A surface that sets exposed methionines and phenylalanines among acidic side chains poses a double problem: a binder must cover the nonpolar groups without leaving the neighboring carboxylates short of partners. The target here, a glutaredoxin domain-containing protein, presents such a site along a helix and its nearby loops. All structures and binding outcomes described below are computed, and none comes from an experiment.

The target sequence is MVTIYSKIPCTTCEQAKNVLKSRGVEFEVLVLDKDYTMENLMDKLDELGMMGFRTFPLIVQDGKGFTFNTIGEIK

The starting design, a 76-residue minibinder, is GGGESEEERERREFRRFLEEMRRFLLRKARRNPPEEVLGYYLRNARLYEIATDRPPSERERAEAARAFARILREAQ

The binder's first helix lays Phe17, Met21 and Phe24 against target Met42, while its Arg16, Arg23, Arg27 and Lys28 pair with target carboxylates. Its second helix reaches toward the target loop running from Met51 to Phe56. Each variant is made from, and compared with, the best design so far, called the parent.

The F24D/Y40R variant shows far poorer predicted binding. In the parent, binder Phe24 rests against target Met42 and Asp43, and binder Tyr40 hydrogen-bonds to target Asp46. The variant cannot be placed reliably on the target. Exchanging a ring for a carboxylate beside an acidic helix plausibly costs packing and adds repulsion, although loss of the tyrosine may also contribute.

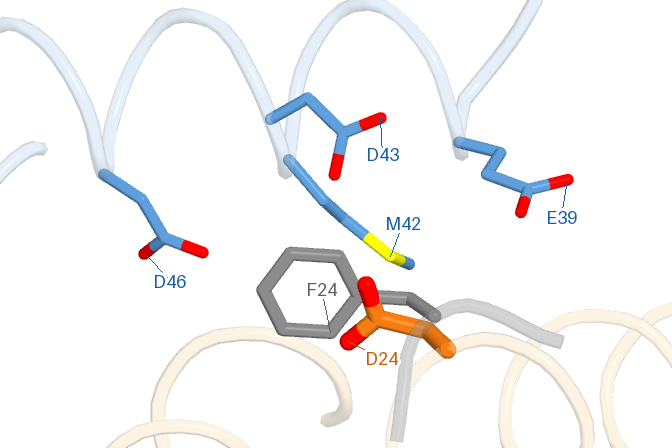
Binder change F24D, with the old side chain in gray, the new one in orange, and target Glu39, Met42, Asp43 and Asp46 in blue. In every panel, a dashed line is a polar contact in that particular model; the description keeps to bonds found in a majority of the models.

The computed effect of E20V/R23K, both in the first helix, is strongly unfavorable. Binder Lys23 keeps the arginine's salt bridge to target Glu39. Binder Val20 contacts target Glu39 and Met42 but cannot reproduce the glutamate's hydrogen bonds to the backbone of target Met38 and Glu39. The binder also loses its Phe17 packing and Tyr40 hydrogen bond, suggesting that its Glu20 helps seat the interface despite the like charge of nearby target Asp33.

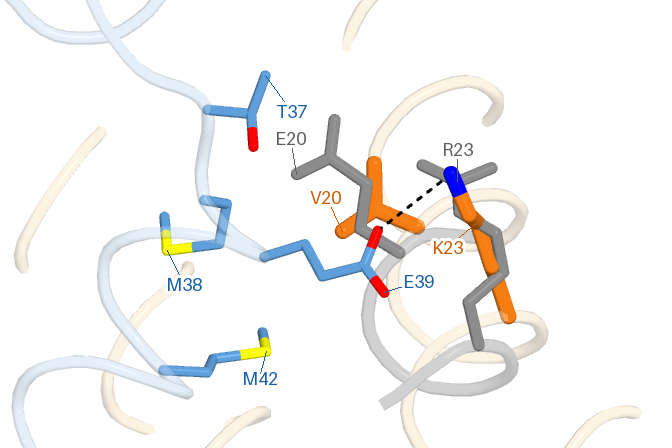
E20V/R23K beside target Thr37, Met38, Glu39 and Met42.

With R16Y/R23A/F24D, modelled target engagement is greatly reduced, and no dependable binding geometry emerges. The changes remove the salt bridges from binder Arg16 and Arg23 to target Asp33 and Glu39, and again replace the ring covering target Met42 with an acid. Each makes the first helix less positive, which probably suits this acidic surface poorly.

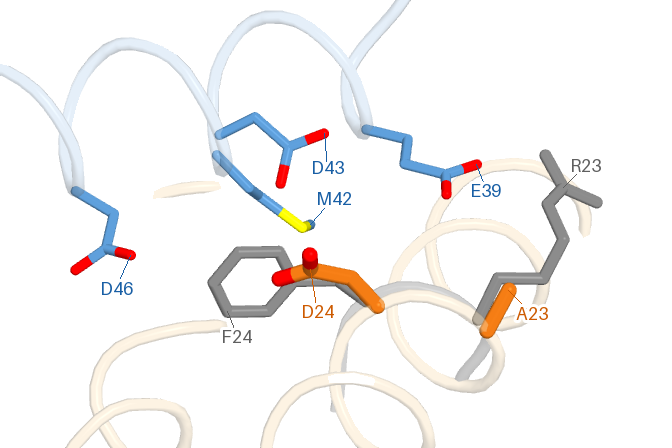
F24D and R23A, with the variant laid onto the parent's pose, near target Glu39, Met42, Asp43 and Asp46.

Predicted affinity following F24M/L47Y decreases sharply. Binder Leu47, on the second helix, ordinarily fits among target Met38, Leu45 and Phe53. Tyrosine may be too large or polar there, and flexible methionine may substitute poorly for binder Phe24, but the modelled complex is too uncertain to distinguish these explanations.

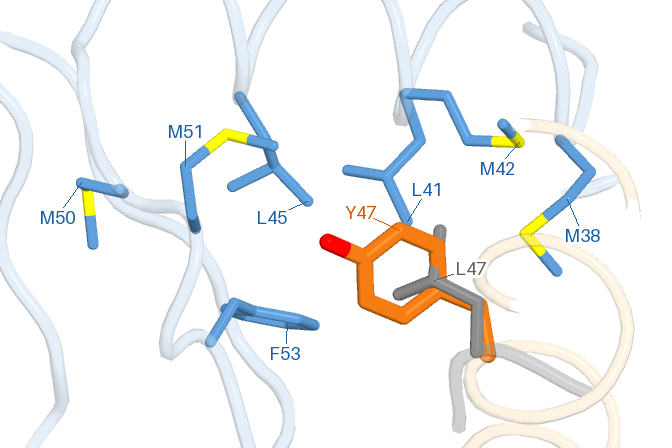
L47Y among target Met38, Leu41, Met42, Leu45 and Phe53.

F17W/N44S/I50W is expected to weaken the complex. Binder Phe17 and Asn44 both lie against target Met42 in the parent, whereas the new Trp17 only grazes target Met38, and the new Ser44 scarcely reaches either methionine. Binder Trp50 retains the isoleucine's contacts with target Phe53 and Arg54 but loses Thr55 and Phe56. The larger rings apparently bring no closer fit.

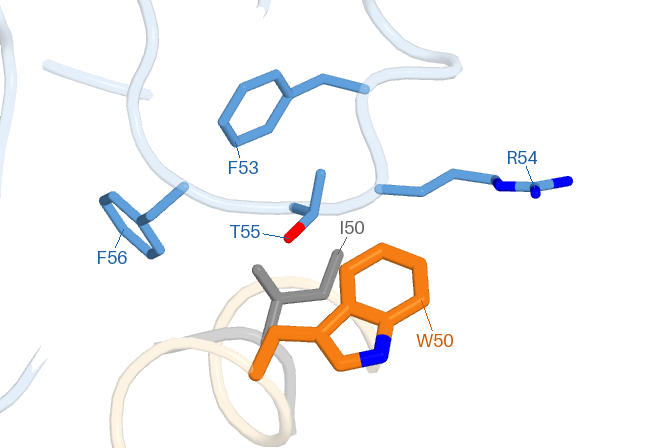
I50W against target Phe53, Arg54, Thr55 and Phe56.

The E36V/I50V variant shows better predicted binding and becomes the parent. Binder Val50 stays against target Arg54, Thr55 and Phe56 while giving up Phe53, and binder position 36 has no persistent target contact before or after. The contacts do not explain the gain. A smaller branched residue may sit more easily beside the loop, or removing a negative charge may favor approach to the acidic site.

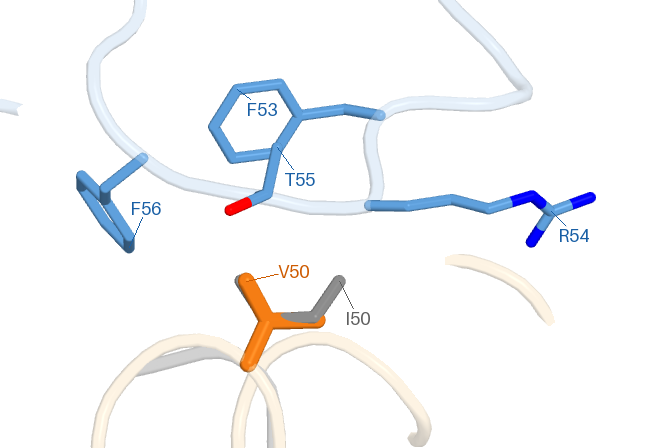
I50V beside the target loop from Phe53 to Phe56.

For R27L/D53S, the predicted effect is highly unfavorable, leaving no well-defined complex. In the parent, binder Arg27 bridges target Glu39 and Asp43, and Asp53, in a binder loop, pairs with target Lys7. Neither replacement is charged, so the loss of ion pairs at separate parts of the interface is a likely cause.

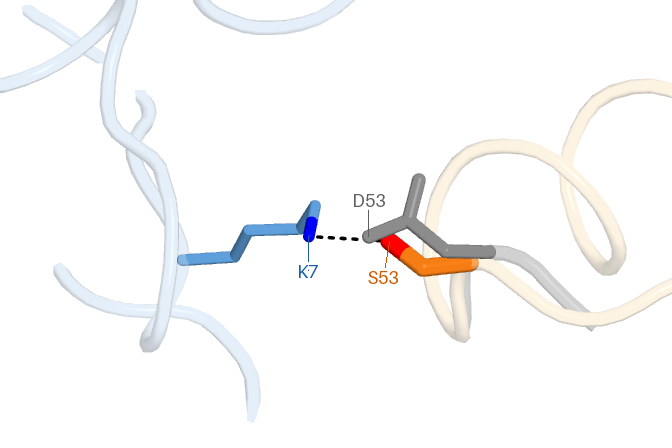
D53S next to target Lys7.

Modelled engagement with R43F/N44Y is comparable to that of the parent, which is retained. Binder Phe43 trades the arginine's hydrogen bond to the target Met42 backbone for packing against Met42 and Leu45, and still contacts target Met51. Binder Tyr44 adds contact with target Met38 and a hydrogen bond to the target Glu39 backbone, while binder Leu47 gains target Leu41. These gains may be offset as binder Phe17 leaves target Met38 and Met42, and binder Val50 leaves target Thr55.

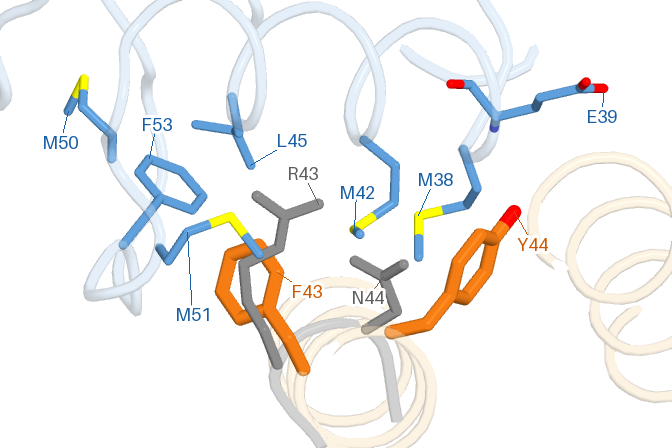
R43F/N44Y with target Met38, Glu39, Met42, Leu45 and Met51.

Following G39A/A62R/F68L, computed affinity decreases. Binder position 39 only brushes target Met51 as either glycine or alanine, and positions 62 and 68, on the binder's third helix, make no lasting target contact. The contacts leave the decline unexplained, though altered packing between the binder's helices is possible.

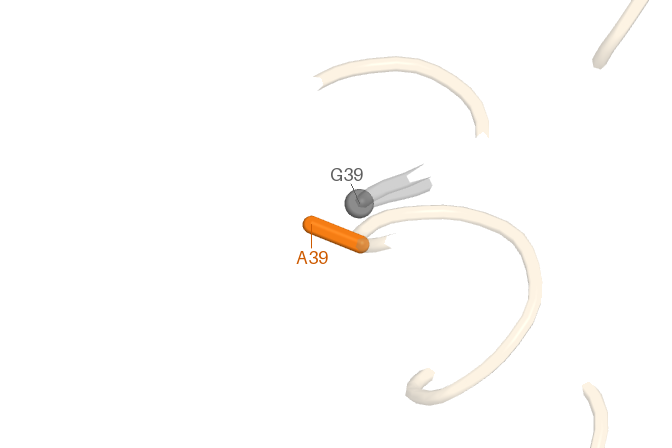
G39A in the binder, with no target residue close enough to be drawn.

R43A/T52V/F68L is expected to strengthen the complex, and all three changes are carried forward. Binder Ala43 lacks the arginine's hydrogen bond and lies only lightly against target Met42 and Met51, while binder positions 52 and 68 remain without steady contacts. Binder Leu47 gains target Leu41, but binder Phe17 and Ala51 lose target Met38, and binder Val50 loses target Thr55. The second helix may settle more favorably, although no single change can be credited.

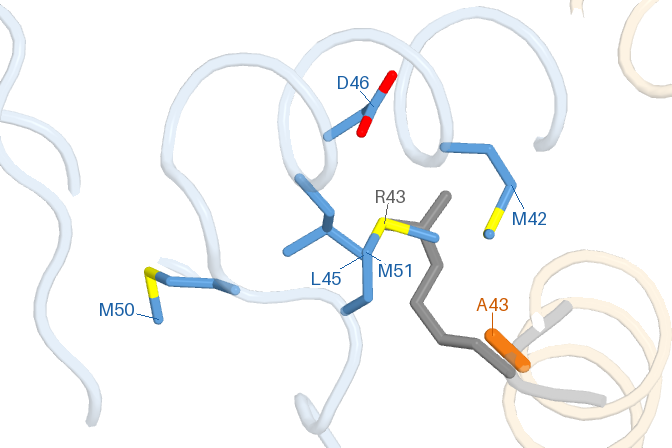
R43A facing target Met42, Leu45, Asp46 and Met51.

The N44Y/V50Q variant shows poorer binding in the prediction. Binder Tyr44 again reaches target Met38, Met42 and the Glu39 backbone, but binder Gln50 keeps only target Phe56, losing Arg54. Packing against target Glu39 also passes from binder Glu20 and Arg23 to Phe24. Since the tyrosine appears earlier in a neutral variant, the polar glutamine is the likelier liability, though the backgrounds differ.

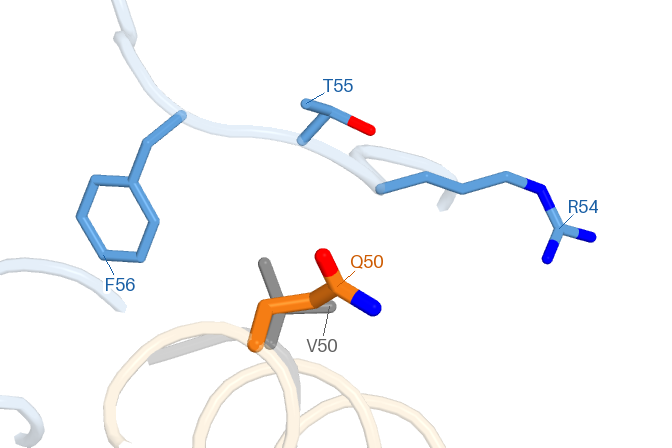
V50Q alongside target Arg54, Thr55 and Phe56.

The modelled effect of K28S/A43M is very unfavorable. Binder Met43 nestles against target Leu45 and Met51, but binder Ser28 loses the lysine's salt bridge to target Asp46, which pairs with binder Arg31 instead. Binder Leu47, Val50 and Ala51 lose target Leu41, Arg54 and Phe56, respectively. Either change might shift the binder enough to loosen its second helix.

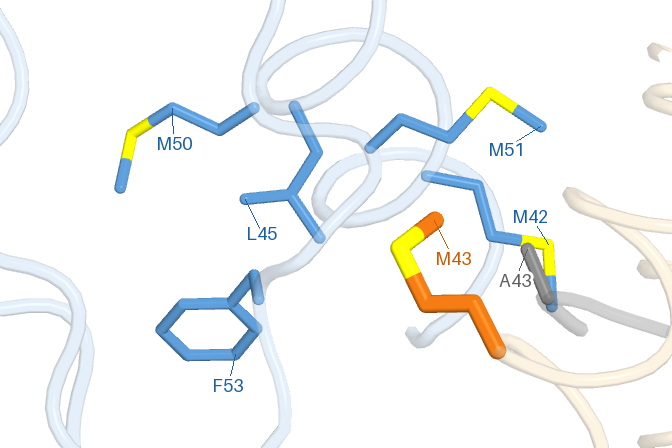
A43M near target Met42, Leu45, Met51 and Phe53.

With A45V/I71V, predicted engagement falls far below the parent's, and the binder has no reliable placement. Neither binder Ala45, in the second helix, nor Ile71, in the third, steadily contacts the target in the parent. An effect on the binder's own fold is conceivable, but the contacts offer no explanation.

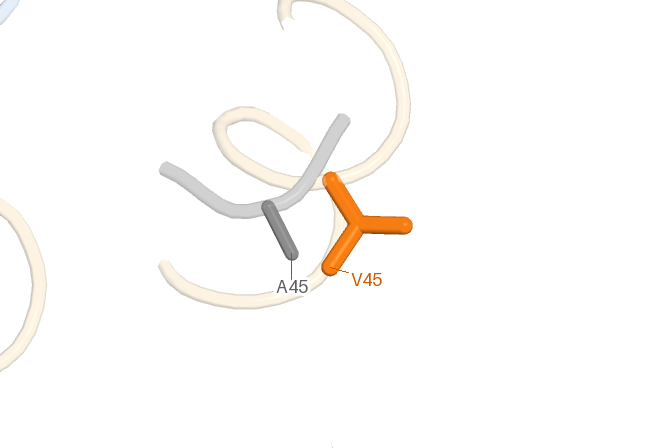
A45V in the binder, with no target residue within drawing distance.

Expected affinity following E20Y/R27D/A51Y drops steeply. Binder Tyr20 exchanges the glutamate's hydrogen bonds to the target backbone for one to target Asp43, and binder Tyr51 meets target Leu32, Asp33 and Met38 where alanine touches Phe56. Binder Asp27 forfeits the arginine's salt bridges, and binder Arg16 leaves target Asp33 to replace binder Arg23 at target Glu39. Added bulk and charge reversal probably push the binder into a poorer register.

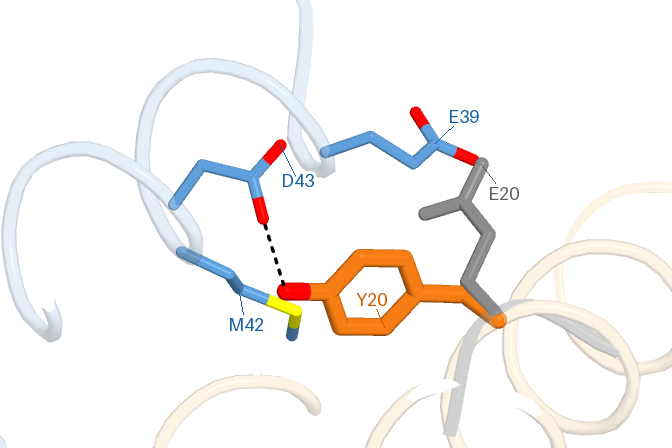
E20Y, with the old binder laid onto the new pose, beside target Glu39, Met42 and Asp43.

R16Y/F24V is expected to weaken the complex severely, and yields no trustworthy arrangement. Tyrosine cannot supply the salt bridge from binder Arg16 to target Asp33, and valine is probably too short to cover target Met42 and Asp43 as binder Phe24 does. Either loss could be responsible.

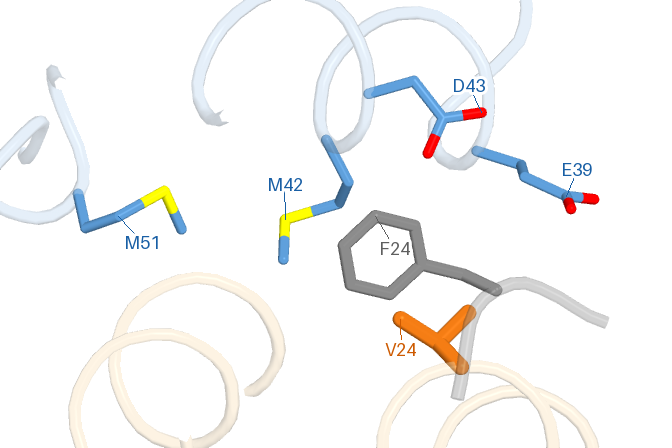
F24V opposite target Glu39, Met42, Asp43 and Met51.

The A45V/A62R variant shows better computed binding and replaces the parent. Neither binder position holds a steady target contact before or after, so the benefit is presumably indirect, perhaps through helix packing or overall charge. Each change appears earlier in a poorer variant, which illustrates why a combination's outcome cannot be assigned to each of its members.

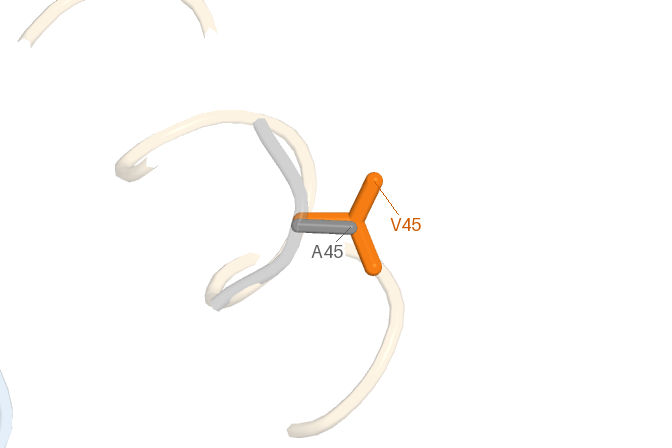
The binder around A45V, with no target residue near enough to appear.

This variant is the best overall. It carries E36V/R43A/A45V/I50V/T52V/A62R/F68L and is predicted to bind far better than the starting design, with a confidently modelled interface.

Its sequence is GGGESEEERERREFRRFLEEMRRFLLRKARRNPPEVVLGYYLANVRLYEVAVDRPPSERERREAARALARILREAQ

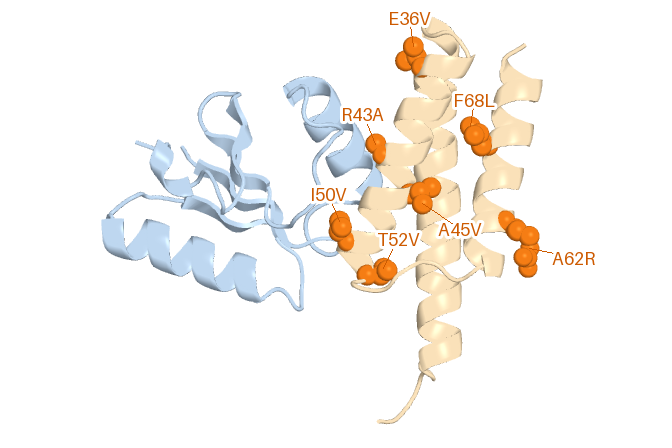
The final complex, with the target in pale blue, the binder in pale orange, and side chains that differ from the start as orange spheres.

Against this target, the predictions favor a closely fitted nonpolar center. Binder Phe17 and Phe24, assisted by Asn44, cover target Met42, and binder Tyr48 meets target Met38. Binder Leu47 lies among target Met38, Leu41, Leu45, Phe53 and Phe56. Toward the target loop, small nonpolar side chains are favored, namely alanine at binder positions 43 and 51 and valine at 50.

Around this center, the predictions favor complementary polar groups: binder Arg16, Arg23, Arg27 and Lys28 for target Asp33, Glu39, Asp43 and Asp46, binder Tyr40 for target Asp46, binder Asp53 for target Lys7, and binder Glu20 for the backbone of target Met38 and Glu39. Because the changes come in groups, these preferences are inferences, and positions outside the interface also appear to matter. Within those limits, the predictions argue against removing the salt bridges or backbone hydrogen bonds, placing acids at binder positions 24 or 27, and introducing larger aromatic side chains at binder positions 17, 20, 47, 50 or 51.